# Side-chain chemistry of a minibinder against a bacterial HPt domain

The surface this binder covers is a mostly helical face of an HPt domain-containing protein from Gammaproteobacteria. Leucine, valine, methionine and phenylalanine side chains form a nonpolar patch, bordered by lysines, arginines, a glutamate and several neutral polar residues. The binder, 82 residues long, meets it with a helix, several strands and their neighboring loops.

Target sequence: MIIDRNRMRSMTKNNQKLISTVSQLFLNELPDMILNIEHAYQAANRDELANAVHRLKSGLGNFVTSDYYQEFSYIEMIARDNKPPIVPLDKWFDEWDHTKSKLDILSAELKEMAGI

Starting binder sequence: ENEQVMRLIKAIVDEGEEFTTYVMTFVIVATGELETIEVIQDRDGYVSRAIVTSPEGETEYYLTPTENMFFAFVANSVRRML

The structures and all effects on binding are computed, and nothing here has been measured. Each variant is made from, and compared with, the current lead, which at first is the starting design.

## 1. Val74 to Ile

Val74, on the binder's helix, rests against the target's Leu25. Lengthening it to isoleucine is predicted to be advantageous, and this variant becomes the current lead. Ile74 keeps Leu25 and also reaches the target's Val22, while the binder's Gln4 settles against target Gln24. The extra methyl group probably fills spare room over the nonpolar patch.

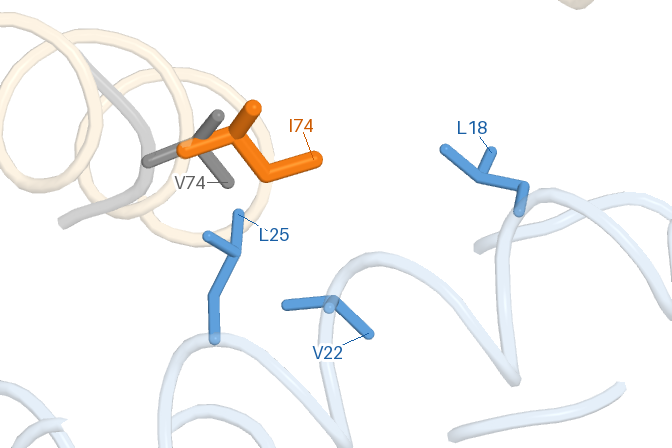
Val74 to Ile, with the old side chain in gray, the new one in orange, and target Leu18, Val22 and Leu25 in blue. Each close-up shows one of several predicted models, with close polar atoms joined by dashes; some don't hold up in repeat predictions, and the text doesn't count them.

## 2. Gln4 to Glu and Phe26 to Val

Gln4, in the binder's N-terminal loop, lies against target Gln24, and Phe26, on its second strand, covers target Thr21 and Leu25. With both mutations, computed binding goes down, so neither is kept. Glu4 only grazes Gln24, Val26 hardly reaches Thr21, and the binder's Ile74 loses Leu25. Removing the large ring plausibly leaves a hollow, although the new charge at position 4 may share the blame.

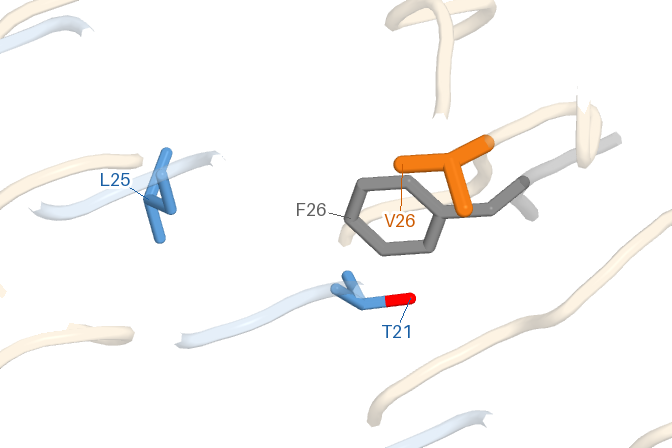
Phe26 to Val, beside target Thr21 and Leu25.

## 3. Glu3 to Trp and Gln4 to Tyr

The binder's Glu3 just brushes the target's last residue, Ile116, and Gln4 leans on target Gln24. Making both aromatic is predicted to be tolerated without gain, and the current lead stays. The rings make only glancing contacts, mostly around the target's C-terminus, and the binder's Val5 loses its backbone hydrogen bond to Gln24. Added bulk seems to achieve little without a snug place to sit.

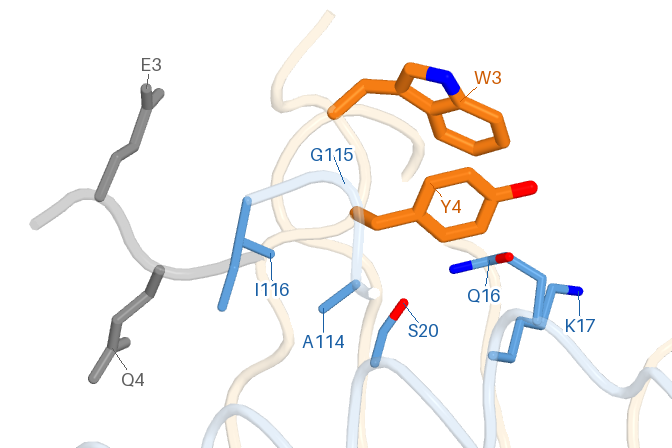
Glu3 to Trp and Gln4 to Tyr, with the old binder laid onto the new pose, near target Ser20, Ala114, Gly115 and Ile116.

## 4. Phe71 to Tyr

Phe71 extends from the binder's helix onto target Leu18. Tyrosine adds only a hydroxyl, yet it is expected to reduce affinity sharply and is set aside. The variant cannot be placed reliably on the target, so its contacts are unknown. One reading is that the ring occupies a close, nonpolar space with neither room nor a partner for a hydroxyl.

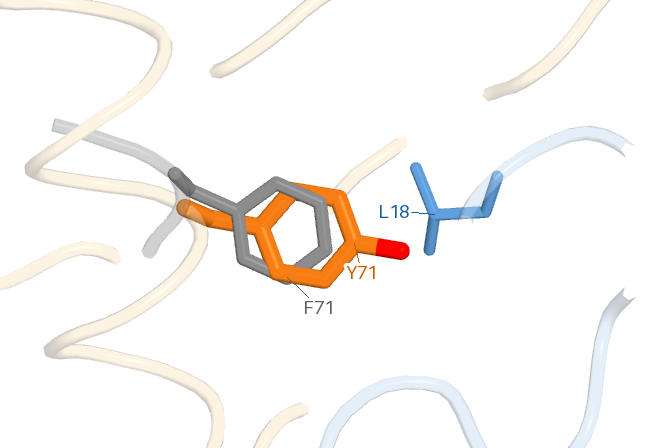
Phe71 to Tyr, with target Leu18.

## 5. Phe71 to Glu

Here the same ring on target Leu18 gives way to glutamate. The mutation is predicted to be severely damaging, and Phe71 stays. Again no trustworthy bound arrangement emerges. A carboxylate is costly to strip of water and would probably be a poor substitute for a ring lying against leucine.

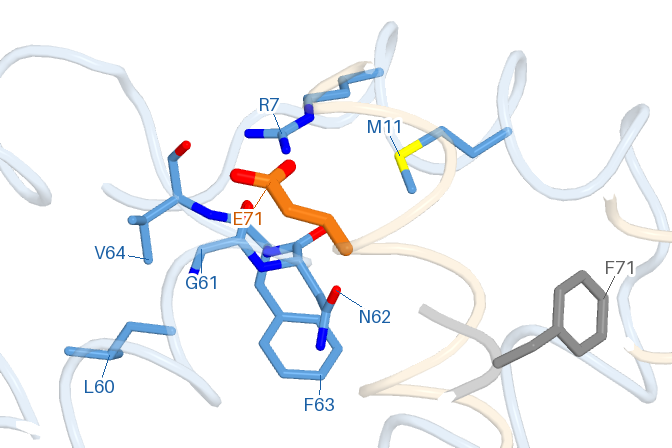
Phe71 to Glu, laid onto the earlier design's pose, with target residues including Arg7, Met11, Asn62 and Phe63.

## 6. Ile28 to Asn

Ile28, on the binder's second strand, lies along target Lys17. Asparagine leaves computed binding about level and is not adopted. Asn28 has no lasting contact with the target, but the binder's Glu33 now lies against Lys17 and its Met6 against Gln24. Either these contacts compensate, or the isoleucine contributes little to begin with.

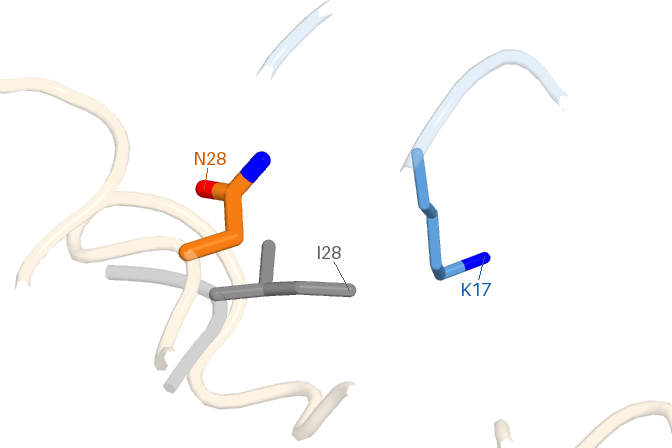
Ile28 to Asn, next to target Lys17.

## 7. Met81 to Arg

Near the end of the binder's helix, Met81 only skims target Leu25. Arginine here is expected to reduce affinity, so the methionine remains. Arg81 finds no consistent partner on the target, and the loss of so faint a contact does not readily explain the result.

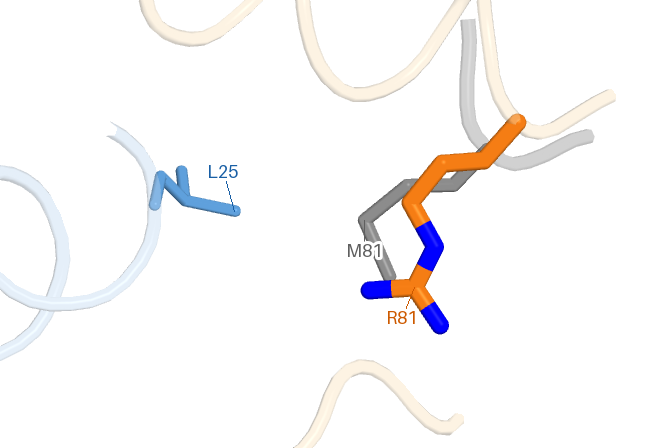
Met81 to Arg, with target Leu25.

## 8. Phe70 to Leu

Phe70, on the binder's helix, touches target Met11, Thr12, Leu18, Val22 and Asn62, and makes a backbone hydrogen bond to Asn62. With leucine, computed binding goes up, making this the current lead. Leu70 gives up Thr12 and Leu18 but retains the rest, including the hydrogen bond. A longer list of contacts is evidently no guarantee of a better fit: leucine may sit here with less strain, and it is also well suited to a helix.

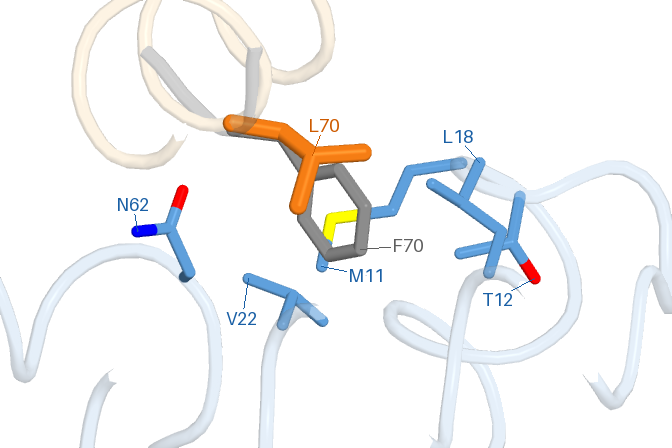
Phe70 to Leu, among target Met11, Thr12, Leu18, Val22 and Asn62.

## 9. Thr66 to Asn

Thr66, early in the binder's helix, sits against target Arg7 and Met11. Asparagine is predicted to be neutral, and the threonine is retained. Asn66 makes only light contact with Arg7, Met11 and Asn62, which suggests that close packing by this side chain is dispensable.

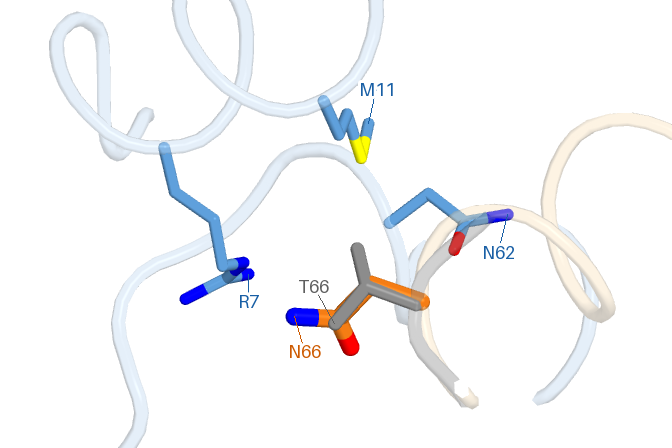
Thr66 to Asn, near target Arg7, Met11 and Asn62.

## 10. Tyr61 to Phe and Tyr62 to Asp

On the binder's fifth strand, Tyr61 lies against target Thr12, Lys13 and Leu18 and hydrogen-bonds to the Thr12 backbone. Its loop neighbor Tyr62 grazes Lys13. Together the mutations are predicted to be tolerated, with no advantage over the current lead.

Phe61 preserves the packing without the hydrogen bond, and Asp62 still only grazes Lys13. The binder's Glu67 gains a salt bridge to that lysine, while its Leu70 no longer rests on Asn62, so gains and losses may cancel.

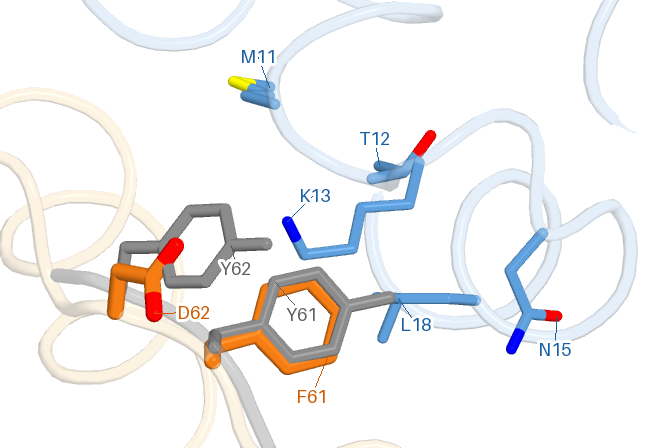
Tyr61 to Phe and Tyr62 to Asp, with target Met11, Thr12, Lys13, Asn15 and Leu18.

## 11. Tyr62 to Phe

This variant changes only the binder's Tyr62, at the fringe of target Lys13. Predicted affinity is essentially unchanged, and the mutation is not carried forward. Phe62 touches the lysine just as lightly, so the hydroxyl appears to matter little.

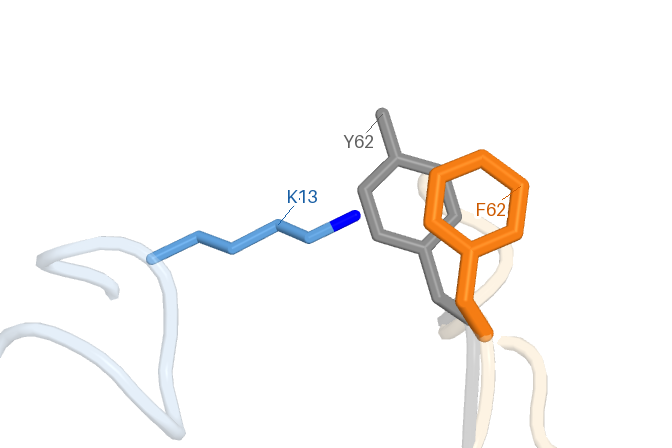
Tyr62 to Phe, beside target Lys13.

## 12. Glu1 to Asp and Thr66 to Ile

The binder's Glu1 brushes target Gly115 and Ile116, while Thr66 meets Arg7 and Met11. Computed binding falls steeply for this pair, and the current lead stands.

Asp1 has no persistent target contact, and Ile66 keeps Met11 but trades Arg7 for Asn62. Nearby, the binder's Met69 loses target Gly61, and Leu70 loses both its packing and its backbone hydrogen bond with Asn62. Since asparagine is tolerated at position 66, the bulkier, nonpolar isoleucine may be displacing this end of the helix, but neither mutation is examined alone.

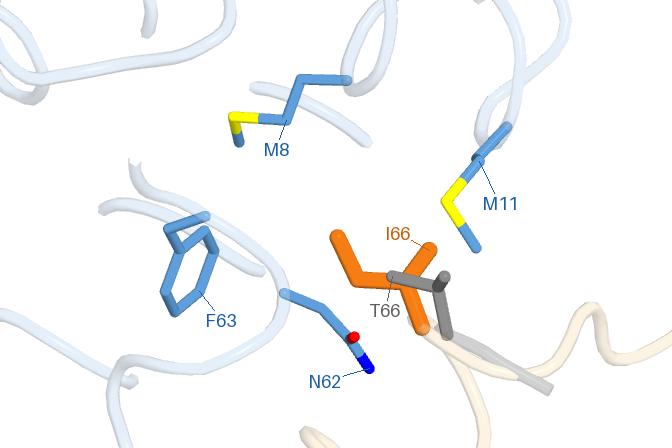
Thr66 to Ile, with the old binder laid onto the new pose, near target Met8, Met11, Asn62 and Phe63.

## 13. Phe71 to Leu

Leucine offers a smaller, still nonpolar replacement for the binder's Phe71 against target Leu18. It is predicted to be very damaging and is dropped. As with tyrosine and glutamate, the bound position is too uncertain to read contacts from. Hydrophobicity alone seems insufficient, and the phenyl ring's size and shape may be needed to seat Leu18 or to support the binder's own fold.

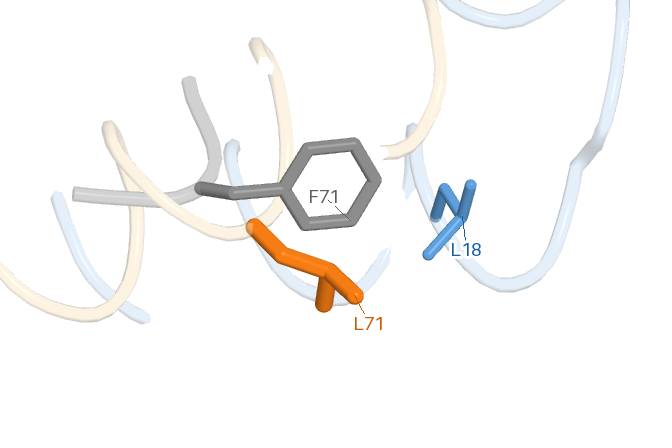
Phe71 to Leu, with target Leu18.

## 14. Met6 to Asn

Met6, on the binder's first strand, rests on target Ser20 and makes a backbone hydrogen bond to Gln24. Asparagine is expected to reduce affinity, so Met6 is kept. Yet Asn6 retains that bond, lies against Gln24 and adds hydrogen bonds to Ser20 and Thr21. These may merely replace bonds to water, without repaying the loss of methionine's nonpolar bulk.

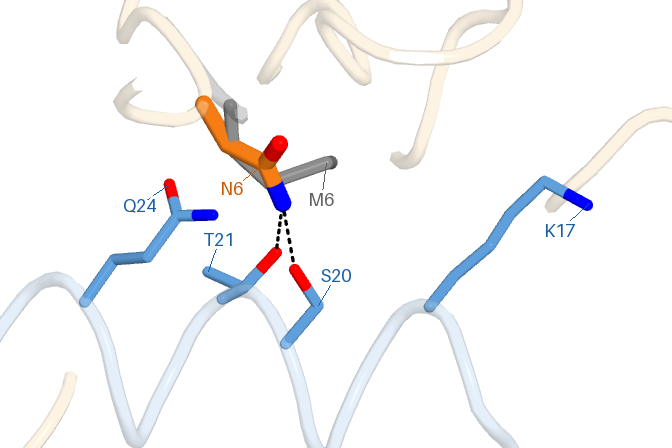
Met6 to Asn, among target Lys17, Ser20, Thr21 and Gln24.

## 15. Thr59 to Asp

Thr59, on the binder's fifth strand, contacts target Lys13. Aspartate makes no clear difference to computed binding, leaving the current lead in place. Asp59 lies against the lysine without forming a salt bridge, and the binder's Phe26 slips off Leu25. Simply placing an opposite charge near a flexible lysine apparently earns little.

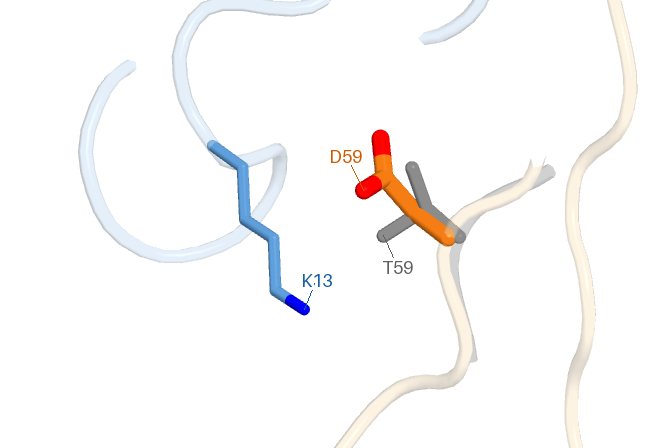
Thr59 to Asp, next to target Lys13.

## 16. Phe26 to His

The binder's Phe26, over target Thr21 and Leu25, is now changed on its own. Histidine is expected to reduce affinity greatly and is not kept. His26 holds Thr21 but loses Leu25. That contact also disappears in the previous variant at no evident cost, so the likelier problem is a smaller, more polar ring in a space suited to phenylalanine. The earlier pair containing Val26 is consistent with this reading.

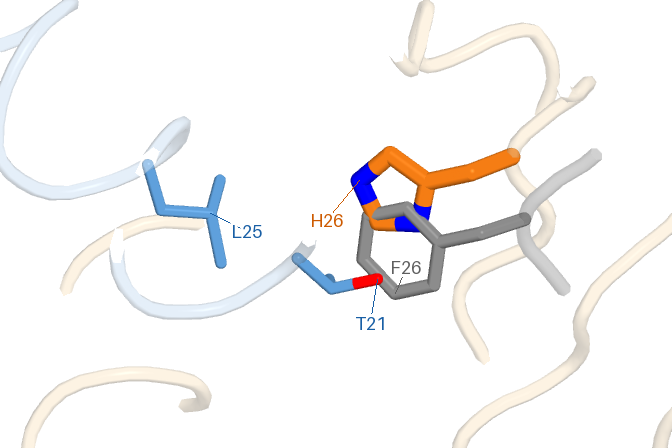
Phe26 to His, with target Thr21 and Leu25.

## 17. Ile28 to Gln and Met69 to Arg

The binder's Ile28 lies along target Lys17, and Met69, on its helix, sits against target Gly61. The two mutations together are expected to enhance affinity, and the variant becomes the current lead.

Gln28 maintains the contact with Lys17, while Arg69 lies against Asn62 and hydrogen-bonds to it. Elsewhere, the binder's Gln4, Met6 and Val78 gain contacts with target Ala114, Lys17 and Leu25, respectively. Long side chains with polar tips plausibly suit these borders of the patch, although the credit cannot be assigned to either mutation.

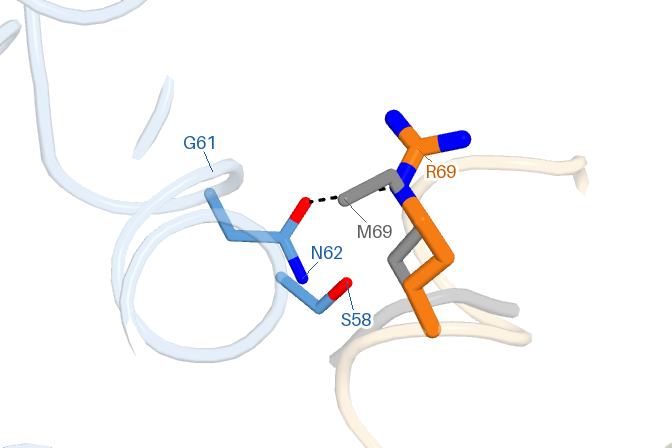
Met69 to Arg, near target Ser58, Gly61 and Asn62.

## The final design and what the target favors

The best design overall is variant 17, which carries Val74 to Ile, Phe70 to Leu, Ile28 to Gln and Met69 to Arg. Its predicted binding is far better than that of the start, and its interface is modelled with confidence.

Final binder sequence: ENEQVMRLIKAIVDEGEEFTTYVMTFVQVATGELETIEVIQDRDGYVSRAIVTSPEGETEYYLTPTENRLFAFIANSVRRML

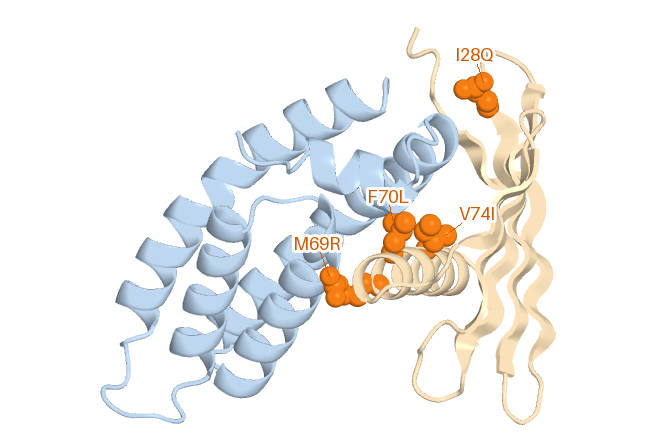
The whole final complex, with the target in pale blue, the binder in pale orange, and side chains that differ from the start as orange spheres.

The predictions favor closely fitted nonpolar side chains over the target's Met11, Leu18, Thr21, Val22 and Leu25. On the binder, that means phenylalanine at 26 and 71, leucine at 70 and isoleucine at 74, with methionine preferred to asparagine at 6. The binder's Val52, Phe73 and Val78 complete this surface, though no variant probes them.

Around that center, the favored design is polar. Its Gln28 and Arg69, advantageous as a pair, meet target Lys17 and Asn62. Its Glu33 and Glu56 form salt bridges with Lys17, Glu35 hydrogen-bonds to Thr21 and the Leu18 backbone, and Ser77 and Arg80 engage Glu29, all modelled contacts whose individual worth is untested. The binder's Tyr61 covers Thr12, Lys13 and Leu18, and its hydroxyl may be dispensable.

The predictions argue most strongly against shrinking the binder's Phe26 or Phe71 or making them more polar. They also disfavor arginine at 81, and isoleucine at 66 combined with aspartate at 1, and they show no reward for aromatic bulk at 3 and 4 or for extra acids near target Lys13.